# Antibody edits at a helix and loop of an AP2 domain-containing protein

A lone tyrosine supplies the only aromatic ring at this site on an AP2 domain-containing protein. It sits on a strand, near a helical stretch of basic and aliphatic residues and a loop toward the C-terminus. The binder is an antibody Fv, numbered sequentially along each chain. Every structure and every change in binding here comes from computation, not experiment.

Target: MEKQNNRVSVYKGVGWHREQQKWRSSVSQSGVKYDCGYHDSEREAAKARDRKILALGLSKSLQILKPVE

Starting design: VH: EVQLVESGGGLIQPGGSLRLSCVVSGFSINSHLMSWIRQAPGKGLEWVSVIIPGDDTDYADSVKGRFTISRDSSQNTLYLQMNSLRAEDTAVYYCARRPRRRHAWGQGTLVTVSS VL: DIQMTQSPSPLSASVGDRVTITCQASQDIHKRLNWYQQKPGKAPKLLIHDASNLQAGVPSRFSGSGSGTDFTFTISSLQPEDIATYYCQQRWDIERTFGGGTKVEIK

The two are predicted to dock like this:
Amino acid sequence: MEKQNNRVSVYKGVGWHREQQKWRSSVSQSGVKYDCGYHDSEREAAKARDRKILALGLSKSLQILKPVE
Amino acid sequence: EVQLVESGGGLIQPGGSLRLSCVVSGFSINSHLMSWIRQAPGKGLEWVSVIIPGDDTDYADSVKGRFTISRDSSQNTLYLQMNSLRAEDTAVYYCARRPRRRHAWGQGTLVTVSS
Amino acid sequence: DIQMTQSPSPLSASVGDRVTITCQASQDIHKRLNWYQQKPGKAPKLLIHDASNLQAGVPSRFSGSGSGTDFTFTISSLQPEDIATYYCQQRWDIERTFGGGTKVEIK
């Protein structure tokens, strides 16, 4: 499998973790950074970030898990 | 002002199906994390299922594949479809929203699964 | 899922006693832990949110502390009306799991 270098995501709070070869996400509020884990895709990393926002009730915009309508 | 009212419980045989409803007023369920929580007679509280904005869902292992959480935003109603019911599903079922607020829980509806 | 372990269960104490209940999370949940009181035949009532923040109208004899994985709930002077089962619940992820509960009884 060919090793991938640095990659940039279109999703806020999502980045490529070279050592894990996975997408990592996080969200920060009031000086606290919340790790949202490692994921195989950008979209899943962004979704995990949204789940953390909803779980904790953070004042951040959602990127994937938006209400329908 | 805020109300959550569960209904649809009753007596059902093992293997049967039942749909619970939770009619909500005072806030929109479409913009909130909504949960089902149950309590078997004489037992503790057990988280059952959650639905969040964007209709993403999750379930306790004990109900995966048998229960489905959903909502109807036009009627501001949360549902729990329970299939292949077992005796161990006997419980009072509560709907709940984000627990930090007043009136976060309904009063519950009893489901009894018995031959 | 995050597992929540409560102790003791059950607990007997006299009126006026200091009662302490502990809750341990299977992973770091920061301060995202709630405490509920449930009396027989009633829905649970939230007493404390985010480990230590007392809900409005809850008597000051109730308190909570802790962060990370270890949390403590305290009733400074047990009253007869405090007979209930107490539950912790983590609010770190959307799968809002509960501790097993602590039934508090008067001797």

In the starting model, heavy-chain CDR-H2 meets the target's Lys47, Arg51, Leu54 and C-terminal loop. Light-chain CDR-L1 and CDR-L3 cover Tyr34, Lys52, Ala55 and Leu56. Antibody residues carry a chain label, and the rest belong to the target. Each candidate is made from, and compared with, the best design so far.

## Isoleucine in place of heavy-chain Pro53, asparagine in place of heavy-chain Asp58, leucine in place of light-chain Asp93

What follows from removing a proline and two acids?

Prediction: The effect is negative, and the edits are dropped. Heavy-chain Pro53 originally rests against Leu54, heavy-chain Asp58 pairs with Arg51, and light-chain Asp93 grazes Ala55. Losing the charge pair may matter, but the candidate cannot be placed reliably, so its contacts are unknown.

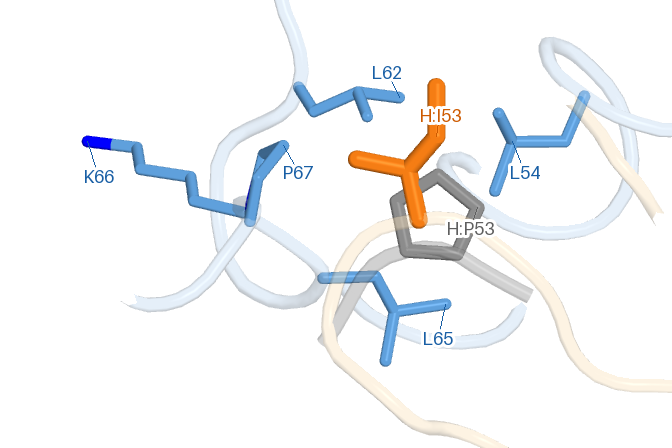
Isoleucine in place of heavy-chain Pro53, overlaid on the earlier pose near Leu54, Leu65 and Pro67, with the old side chain gray, the new orange and the target blue. The close-ups each come from a single predicted structure, whose polar contacts are dashed; the text goes by what most predictions agree on, which may be fewer bonds.

## Isoleucine in place of heavy-chain Leu33, tyrosine in place of heavy-chain Asp58, lysine in place of light-chain Arg96

How do two conservative edits fare alongside a new ring?

Prediction: The candidate comes out behind and is set aside. Before editing, heavy-chain Leu33 brushes Leu54, and light-chain Arg96 hydrogen-bonds to the Ala55 backbone. Tyrosine cannot supply the charge that heavy-chain Asp58 offers Arg51, though without a dependable model the cause stays open.

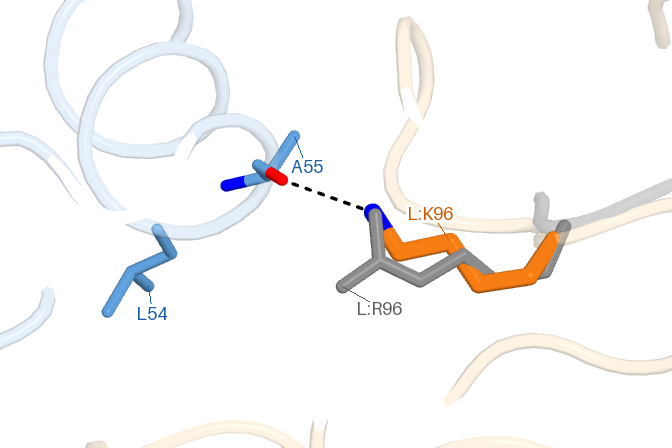
Lysine in place of light-chain Arg96, with Leu54 and Ala55.

## Tyrosine in place of light-chain Arg32

What happens when CDR-L1 trades a charge for a ring?

Prediction: The effect is positive, and this becomes the best design so far. The arginine hydrogen-bonds to Tyr34 and the Leu56 backbone. Tyrosine gives up the backbone bond, keeps the one to Tyr34, and lies against both Tyr34 and Leu56. A ring with a polar tip apparently suits this partly greasy surface, even though light-chain Glu95 loses its salt bridge to Arg51.

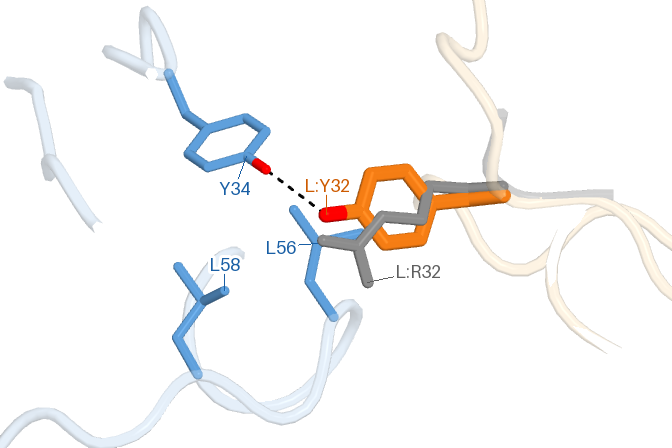
Tyrosine in place of light-chain Arg32, with Tyr34, Leu56 and Leu58.

## Glycine in place of heavy-chain Ser31, glutamate in place of heavy-chain Ile52, asparagine in place of heavy-chain Asp55

How does the design respond to these CDR-H1 and CDR-H2 edits?

Prediction: The effect is strongly negative, and none is kept. Heavy-chain Ser31 and Asp55 only skim Pro67 and Val68 respectively, whereas heavy-chain Ile52 sits against Leu54. Putting a charge beside that leucine is a plausible cost, but no trustworthy pose emerges to test the idea.

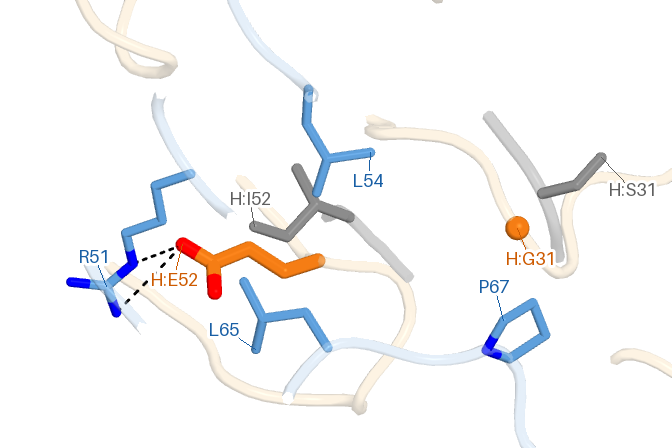
Glutamate in place of heavy-chain Ile52 and glycine in place of heavy-chain Ser31, with Arg51, Leu54, Leu65 and Pro67.

## Asparagine in place of heavy-chain Pro53, serine in place of heavy-chain Gly54, valine in place of light-chain Ile94

What comes of reshaping CDR-H2 while trimming CDR-L3?

Prediction: The combination is computed to be favorable, and all three edits carry forward. Heavy-chain Asn53 keeps the proline's contact with Pro67 but leaves Leu54. Heavy-chain Ser54 exchanges a backbone hydrogen bond with Lys66 for contact with Leu65. Light-chain Val94 still meets Arg51 and Ala55.

Elsewhere, light-chain Asp93 and Glu95 form salt bridges with Lys52 and Arg51 respectively. The interface may be settling more snugly, though no single edit can take credit.

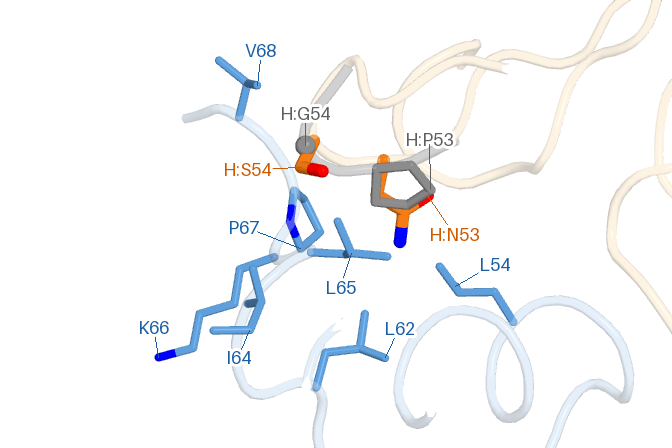
Asparagine in place of heavy-chain Pro53 and serine in place of heavy-chain Gly54, with Leu54, Leu65, Lys66 and Pro67.

## Glutamate in place of heavy-chain Asp55, leucine in place of heavy-chain Asp58, glutamate in place of light-chain Tyr32

What does rearranging the acids do?

Prediction: This candidate comes out behind and goes no further. Heavy-chain Glu55 gains contact with Val68, but heavy-chain Leu58 cannot pair with Arg51. Light-chain Glu32 retains Leu56 and loses Tyr34 altogether. Either loss could outweigh the gain.

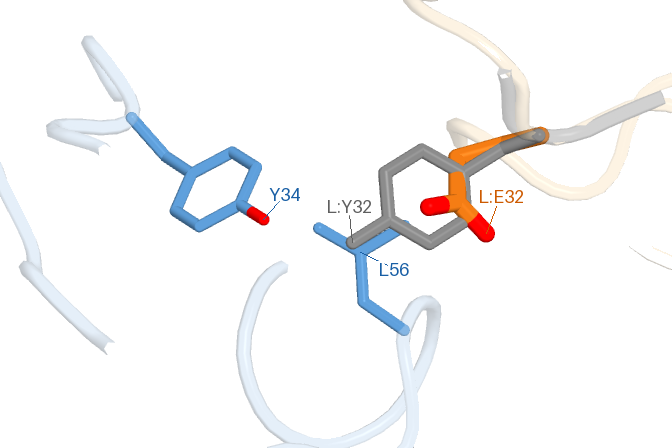
Glutamate in place of light-chain Tyr32, with Tyr34 and Leu56.

## Leucine in place of light-chain Arg96

What happens when this CDR-L3 position turns hydrophobic?

Prediction: The effect is about neutral, so arginine stays. Leucine loses the arginine's packing and backbone hydrogen bond at Ala55. Heavy-chain Arg98 takes over both roles, which may explain why so little changes.

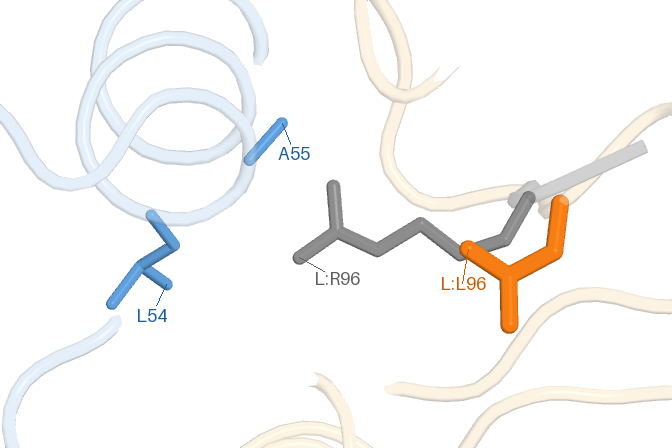
Leucine in place of light-chain Arg96, with Leu54 and Ala55.

## Leucine in place of light-chain Tyr32

How does an aliphatic side chain compare with the ring?

Prediction: The edit is computed to be highly unfavorable and is discarded. Leucine still touches Leu56, but both the hydrogen bond and the packing with Tyr34 disappear. Light-chain Trp92 also loses Leu56. Because this edit stands alone, it suggests that hydrophobicity without the tyrosine's reach and hydroxyl is insufficient.

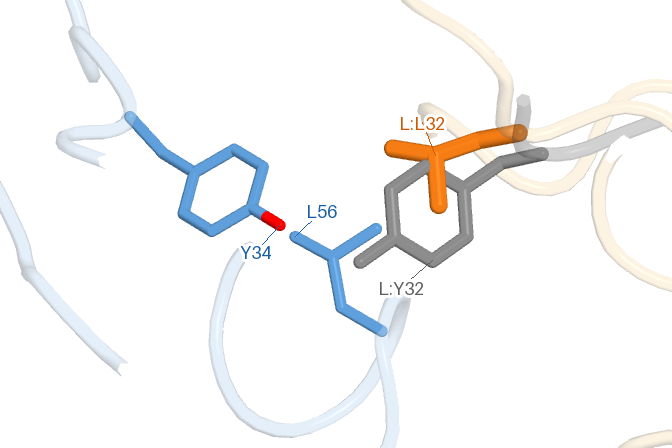
Leucine in place of light-chain Tyr32, with Tyr34 and Leu56.

## Asparagine in place of heavy-chain Ser54, glutamate in place of heavy-chain Asp58

What do slightly longer side chains bring to CDR-H2?

Prediction: The candidate comes out level, and the best design so far stands. Heavy-chain Asn54 meets Val68 where serine meets Leu65. Heavy-chain Glu58 preserves the salt bridge to Arg51 and lies along its side chain, suggesting that either acid can serve.

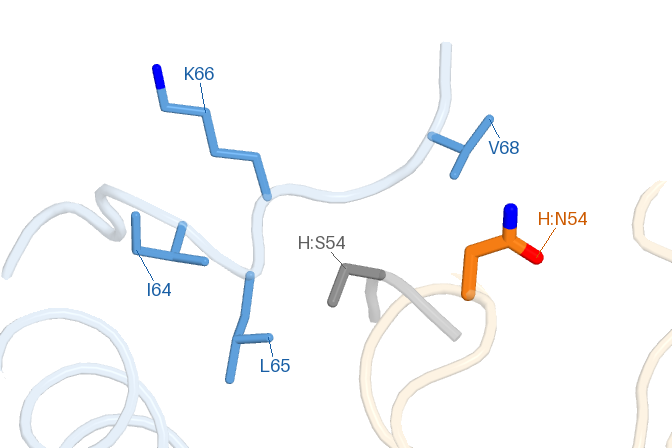
Asparagine in place of heavy-chain Ser54, with Leu65, Lys66 and Val68.

## Glutamine in place of heavy-chain Asp56, tyrosine in place of light-chain Arg91, glycine in place of light-chain Arg96

What is the effect of neutralizing three charges?

Prediction: The candidate falls far behind and is dropped. Heavy-chain Gln56 keeps Leu65 but forfeits the salt bridges to Lys47 and Arg51. Light-chain Tyr91 touches Leu56 without the arginine's backbone hydrogen bonds, and light-chain Gly96 loses Ala55. The combined loss of polar contacts is the likely cause.

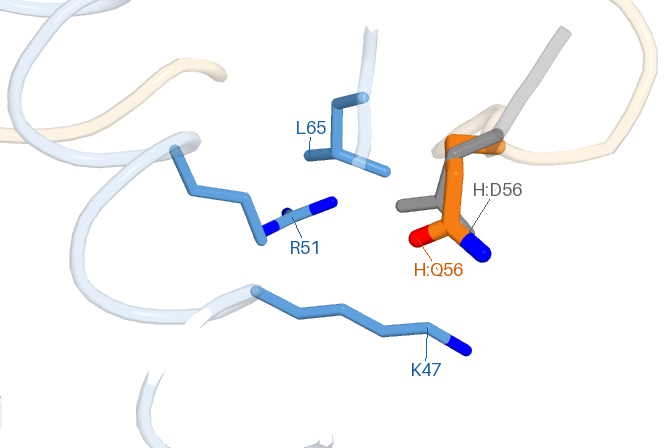
Glutamine in place of heavy-chain Asp56, with Lys47, Arg51 and Leu65.

## Glutamine in place of heavy-chain Asp58, tyrosine in place of light-chain Asp93

How does the design fare with an amide and a ring replacing acids?

Prediction: The pair is computed to be unfavorable, and both aspartates remain. Heavy-chain Gln58 only grazes Arg51, and light-chain Tyr93 only grazes Lys52 and Ala55. Both original salt bridges go, as does that of light-chain Glu95 to Arg51. Weaker charge pairing probably contributes.

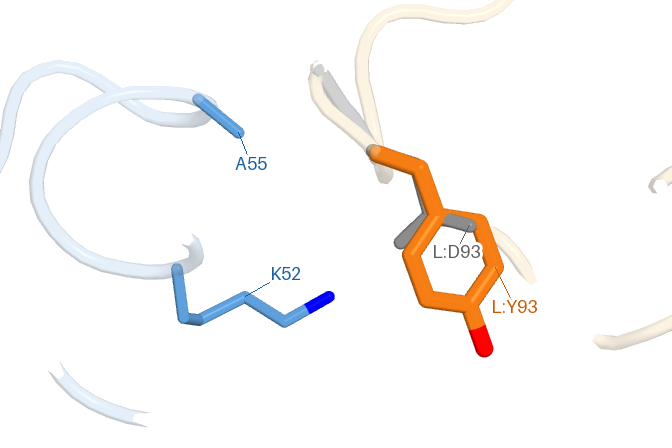
Tyrosine in place of light-chain Asp93, with Lys52 and Ala55.

## Proline in place of heavy-chain His32, threonine in place of light-chain Asp93

What follows from these CDR-H1 and CDR-L3 edits?

Prediction: The candidate comes out ahead, and both edits are adopted. Heavy-chain Pro32 lightly brushes Leu54, where histidine has no stable contact. Light-chain Thr93 surrenders the salt bridge to Lys52, so that bridge appears dispensable. The contacts do not explain the gain.

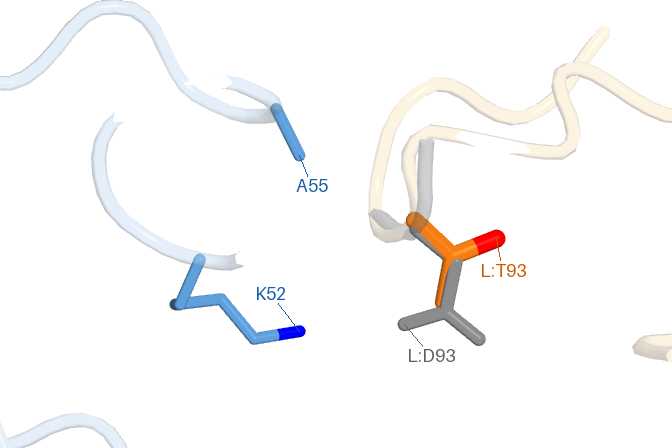
Threonine in place of light-chain Asp93, with Lys52 and Ala55.

## Valine in place of heavy-chain Ile52, asparagine in place of light-chain Tyr32

What happens when a side chain shrinks on each chain?

Prediction: The effect is negative, and neither edit is retained. Heavy-chain Val52 reaches Leu54 but no longer Leu65, and neighboring heavy-chain Asn53 loses Pro67. Light-chain Asn32 keeps Leu56 but loses Tyr34. Both replacements seem too short to span their original partners.

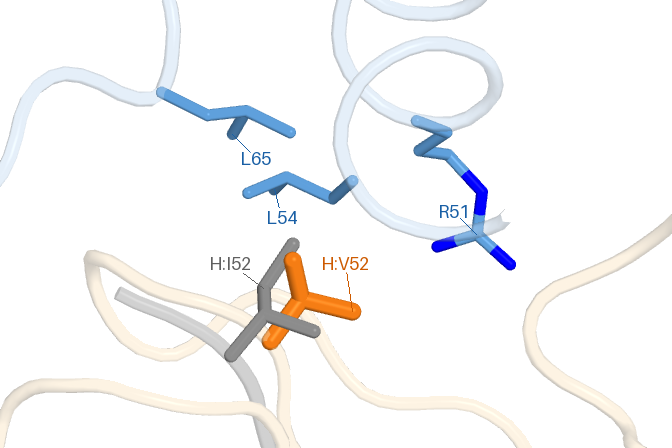
Valine in place of heavy-chain Ile52, with Arg51, Leu54 and Leu65.

## Phenylalanine in place of light-chain Arg91

How does a nonpolar ring perform at this CDR-L3 position?

Prediction: The effect is large and negative, so arginine stays. Phenylalanine maintains contact with Leu56 but cannot donate the arginine's hydrogen bonds to the Ala55 and Leu56 backbone. Those residues end the helix, where exposed carbonyls typically welcome a positively charged donor. A new bond from heavy-chain Arg100 to the Leu56 backbone apparently fails to compensate.

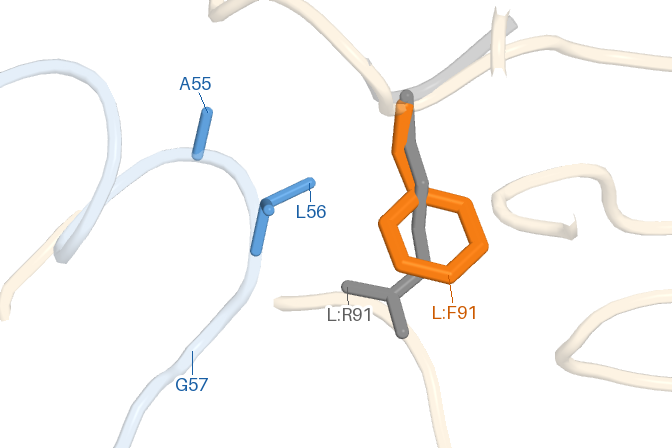
Phenylalanine in place of light-chain Arg91, with Ala55, Leu56 and Gly57.

## Lysine in place of heavy-chain Arg100

What does exchanging basic residues in CDR-H3 do?

Prediction: The effect is essentially neutral, and the edit is not adopted. Neither side chain holds a lasting contact with the target, and the charge is conserved, which fits the unchanged outcome.

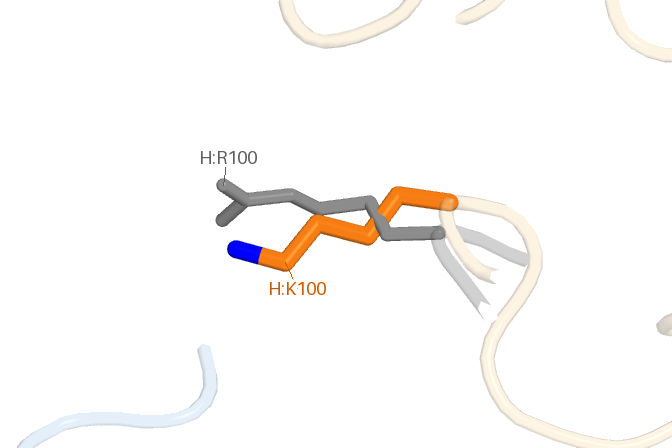
Lysine in place of heavy-chain Arg100, with no target residue close enough to draw.

## Glutamine in place of heavy-chain Arg98, isoleucine in place of heavy-chain Pro99, tryptophan in place of light-chain Arg96

What comes of editing CDR-H3 and CDR-L3 together?

Prediction: The effect is positive, and all three edits are kept. None of the new side chains steadily touches the target. Heavy-chain Arg98's light contacts with Leu54 and Gly57 vanish, as does light-chain Arg96's bond to Ala55. However, heavy-chain Leu33 now presses against Leu54, and light-chain His30 against Tyr34. The benefit may be indirect, through loop shape or less positive charge near a basic target.

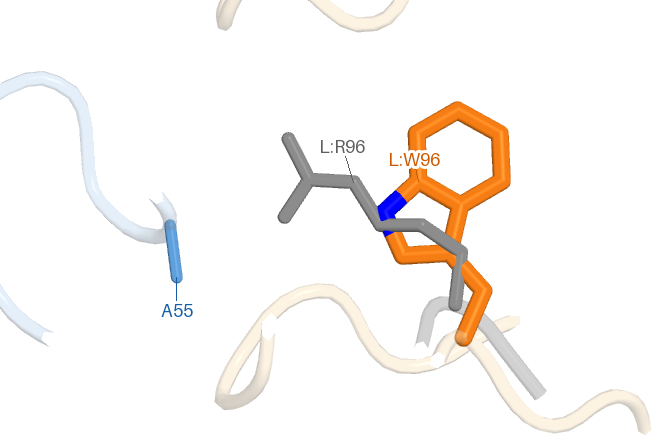
Tryptophan in place of light-chain Arg96, with Ala55.

## Aspartate in place of heavy-chain Leu33, isoleucine in place of heavy-chain Ser54

What happens when CDR-H1 gains a charge and CDR-H2 gains bulk?

Prediction: The pair is computed to be strongly unfavorable and is discarded. Beforehand, heavy-chain Leu33 meets Leu54, and heavy-chain Ser54 meets Leu65. Aspartate may suit that hydrophobic patch poorly, or isoleucine may crowd the loop. The pose is too uncertain to tell.

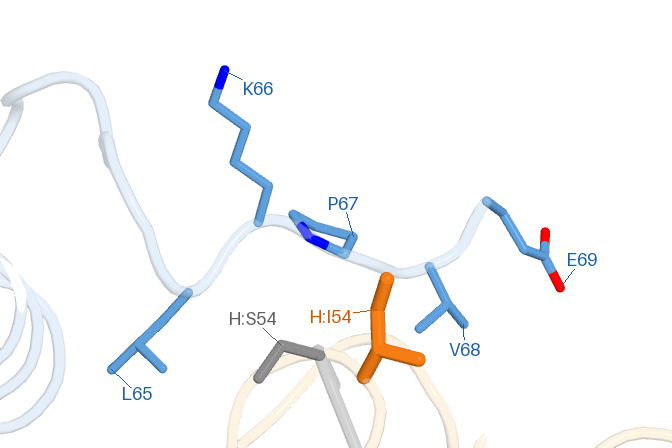
Isoleucine in place of heavy-chain Ser54, overlaid on the earlier pose near Leu65, Lys66, Pro67 and Val68.

## What does this target want from a binder?

The best design overall carries heavy-chain Pro32, Asn53, Ser54, Gln98 and Ile99, with light-chain Tyr32, Thr93, Val94 and Trp96. It comes out far ahead of the start in the prediction, with a confidently modelled interface.

Final design: VH: EVQLVESGGGLIQPGGSLRLSCVVSGFSINSPLMSWIRQAPGKGLEWVSVIINSDDTDYADSVKGRFTISRDSSQNTLYLQMNSLRAEDTAVYYCARQIRRRHAWGQGTLVTVSS VL: DIQMTQSPSPLSASVGDRVTITCQASQDIHKYLNWYQQKPGKAPKLLIHDASNLQAGVPSRFSGSGSGTDFTFTISSLQPEDIATYYCQQRWTVEWTFGGGTKVEIK

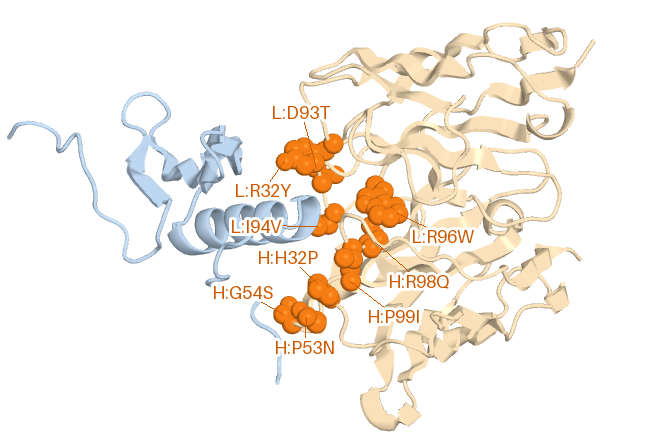
The whole final complex, with the target pale blue, the binder pale orange and side chains that differ from the start as orange spheres.

The predictions most clearly favor tyrosine at light-chain position 32, bonding to Tyr34 while covering Leu56, and arginine at light-chain position 91, bonding to the Ala55 and Leu56 backbone. Single edits support both choices. Light-chain Trp92, never varied, adds contact with Tyr34, Lys52 and Leu56.

On the less direct evidence of combined edits, the predictions favor acids at heavy-chain positions 56 and 58, facing Lys47 and Arg51, and hydrophobic side chains at heavy-chain positions 33 and 52, against Leu54. Heavy-chain Ile52 also reaches Leu65, and small polar residues at heavy-chain positions 53 and 54 fit along the target's loop. Light-chain positions 93 and 96 can do without their original charges.

The predictions argue against putting acids beside Leu54, neutralizing the acids that face Lys47 and Arg51, losing contact with Tyr34, or replacing the arginine at the helix end with a ring.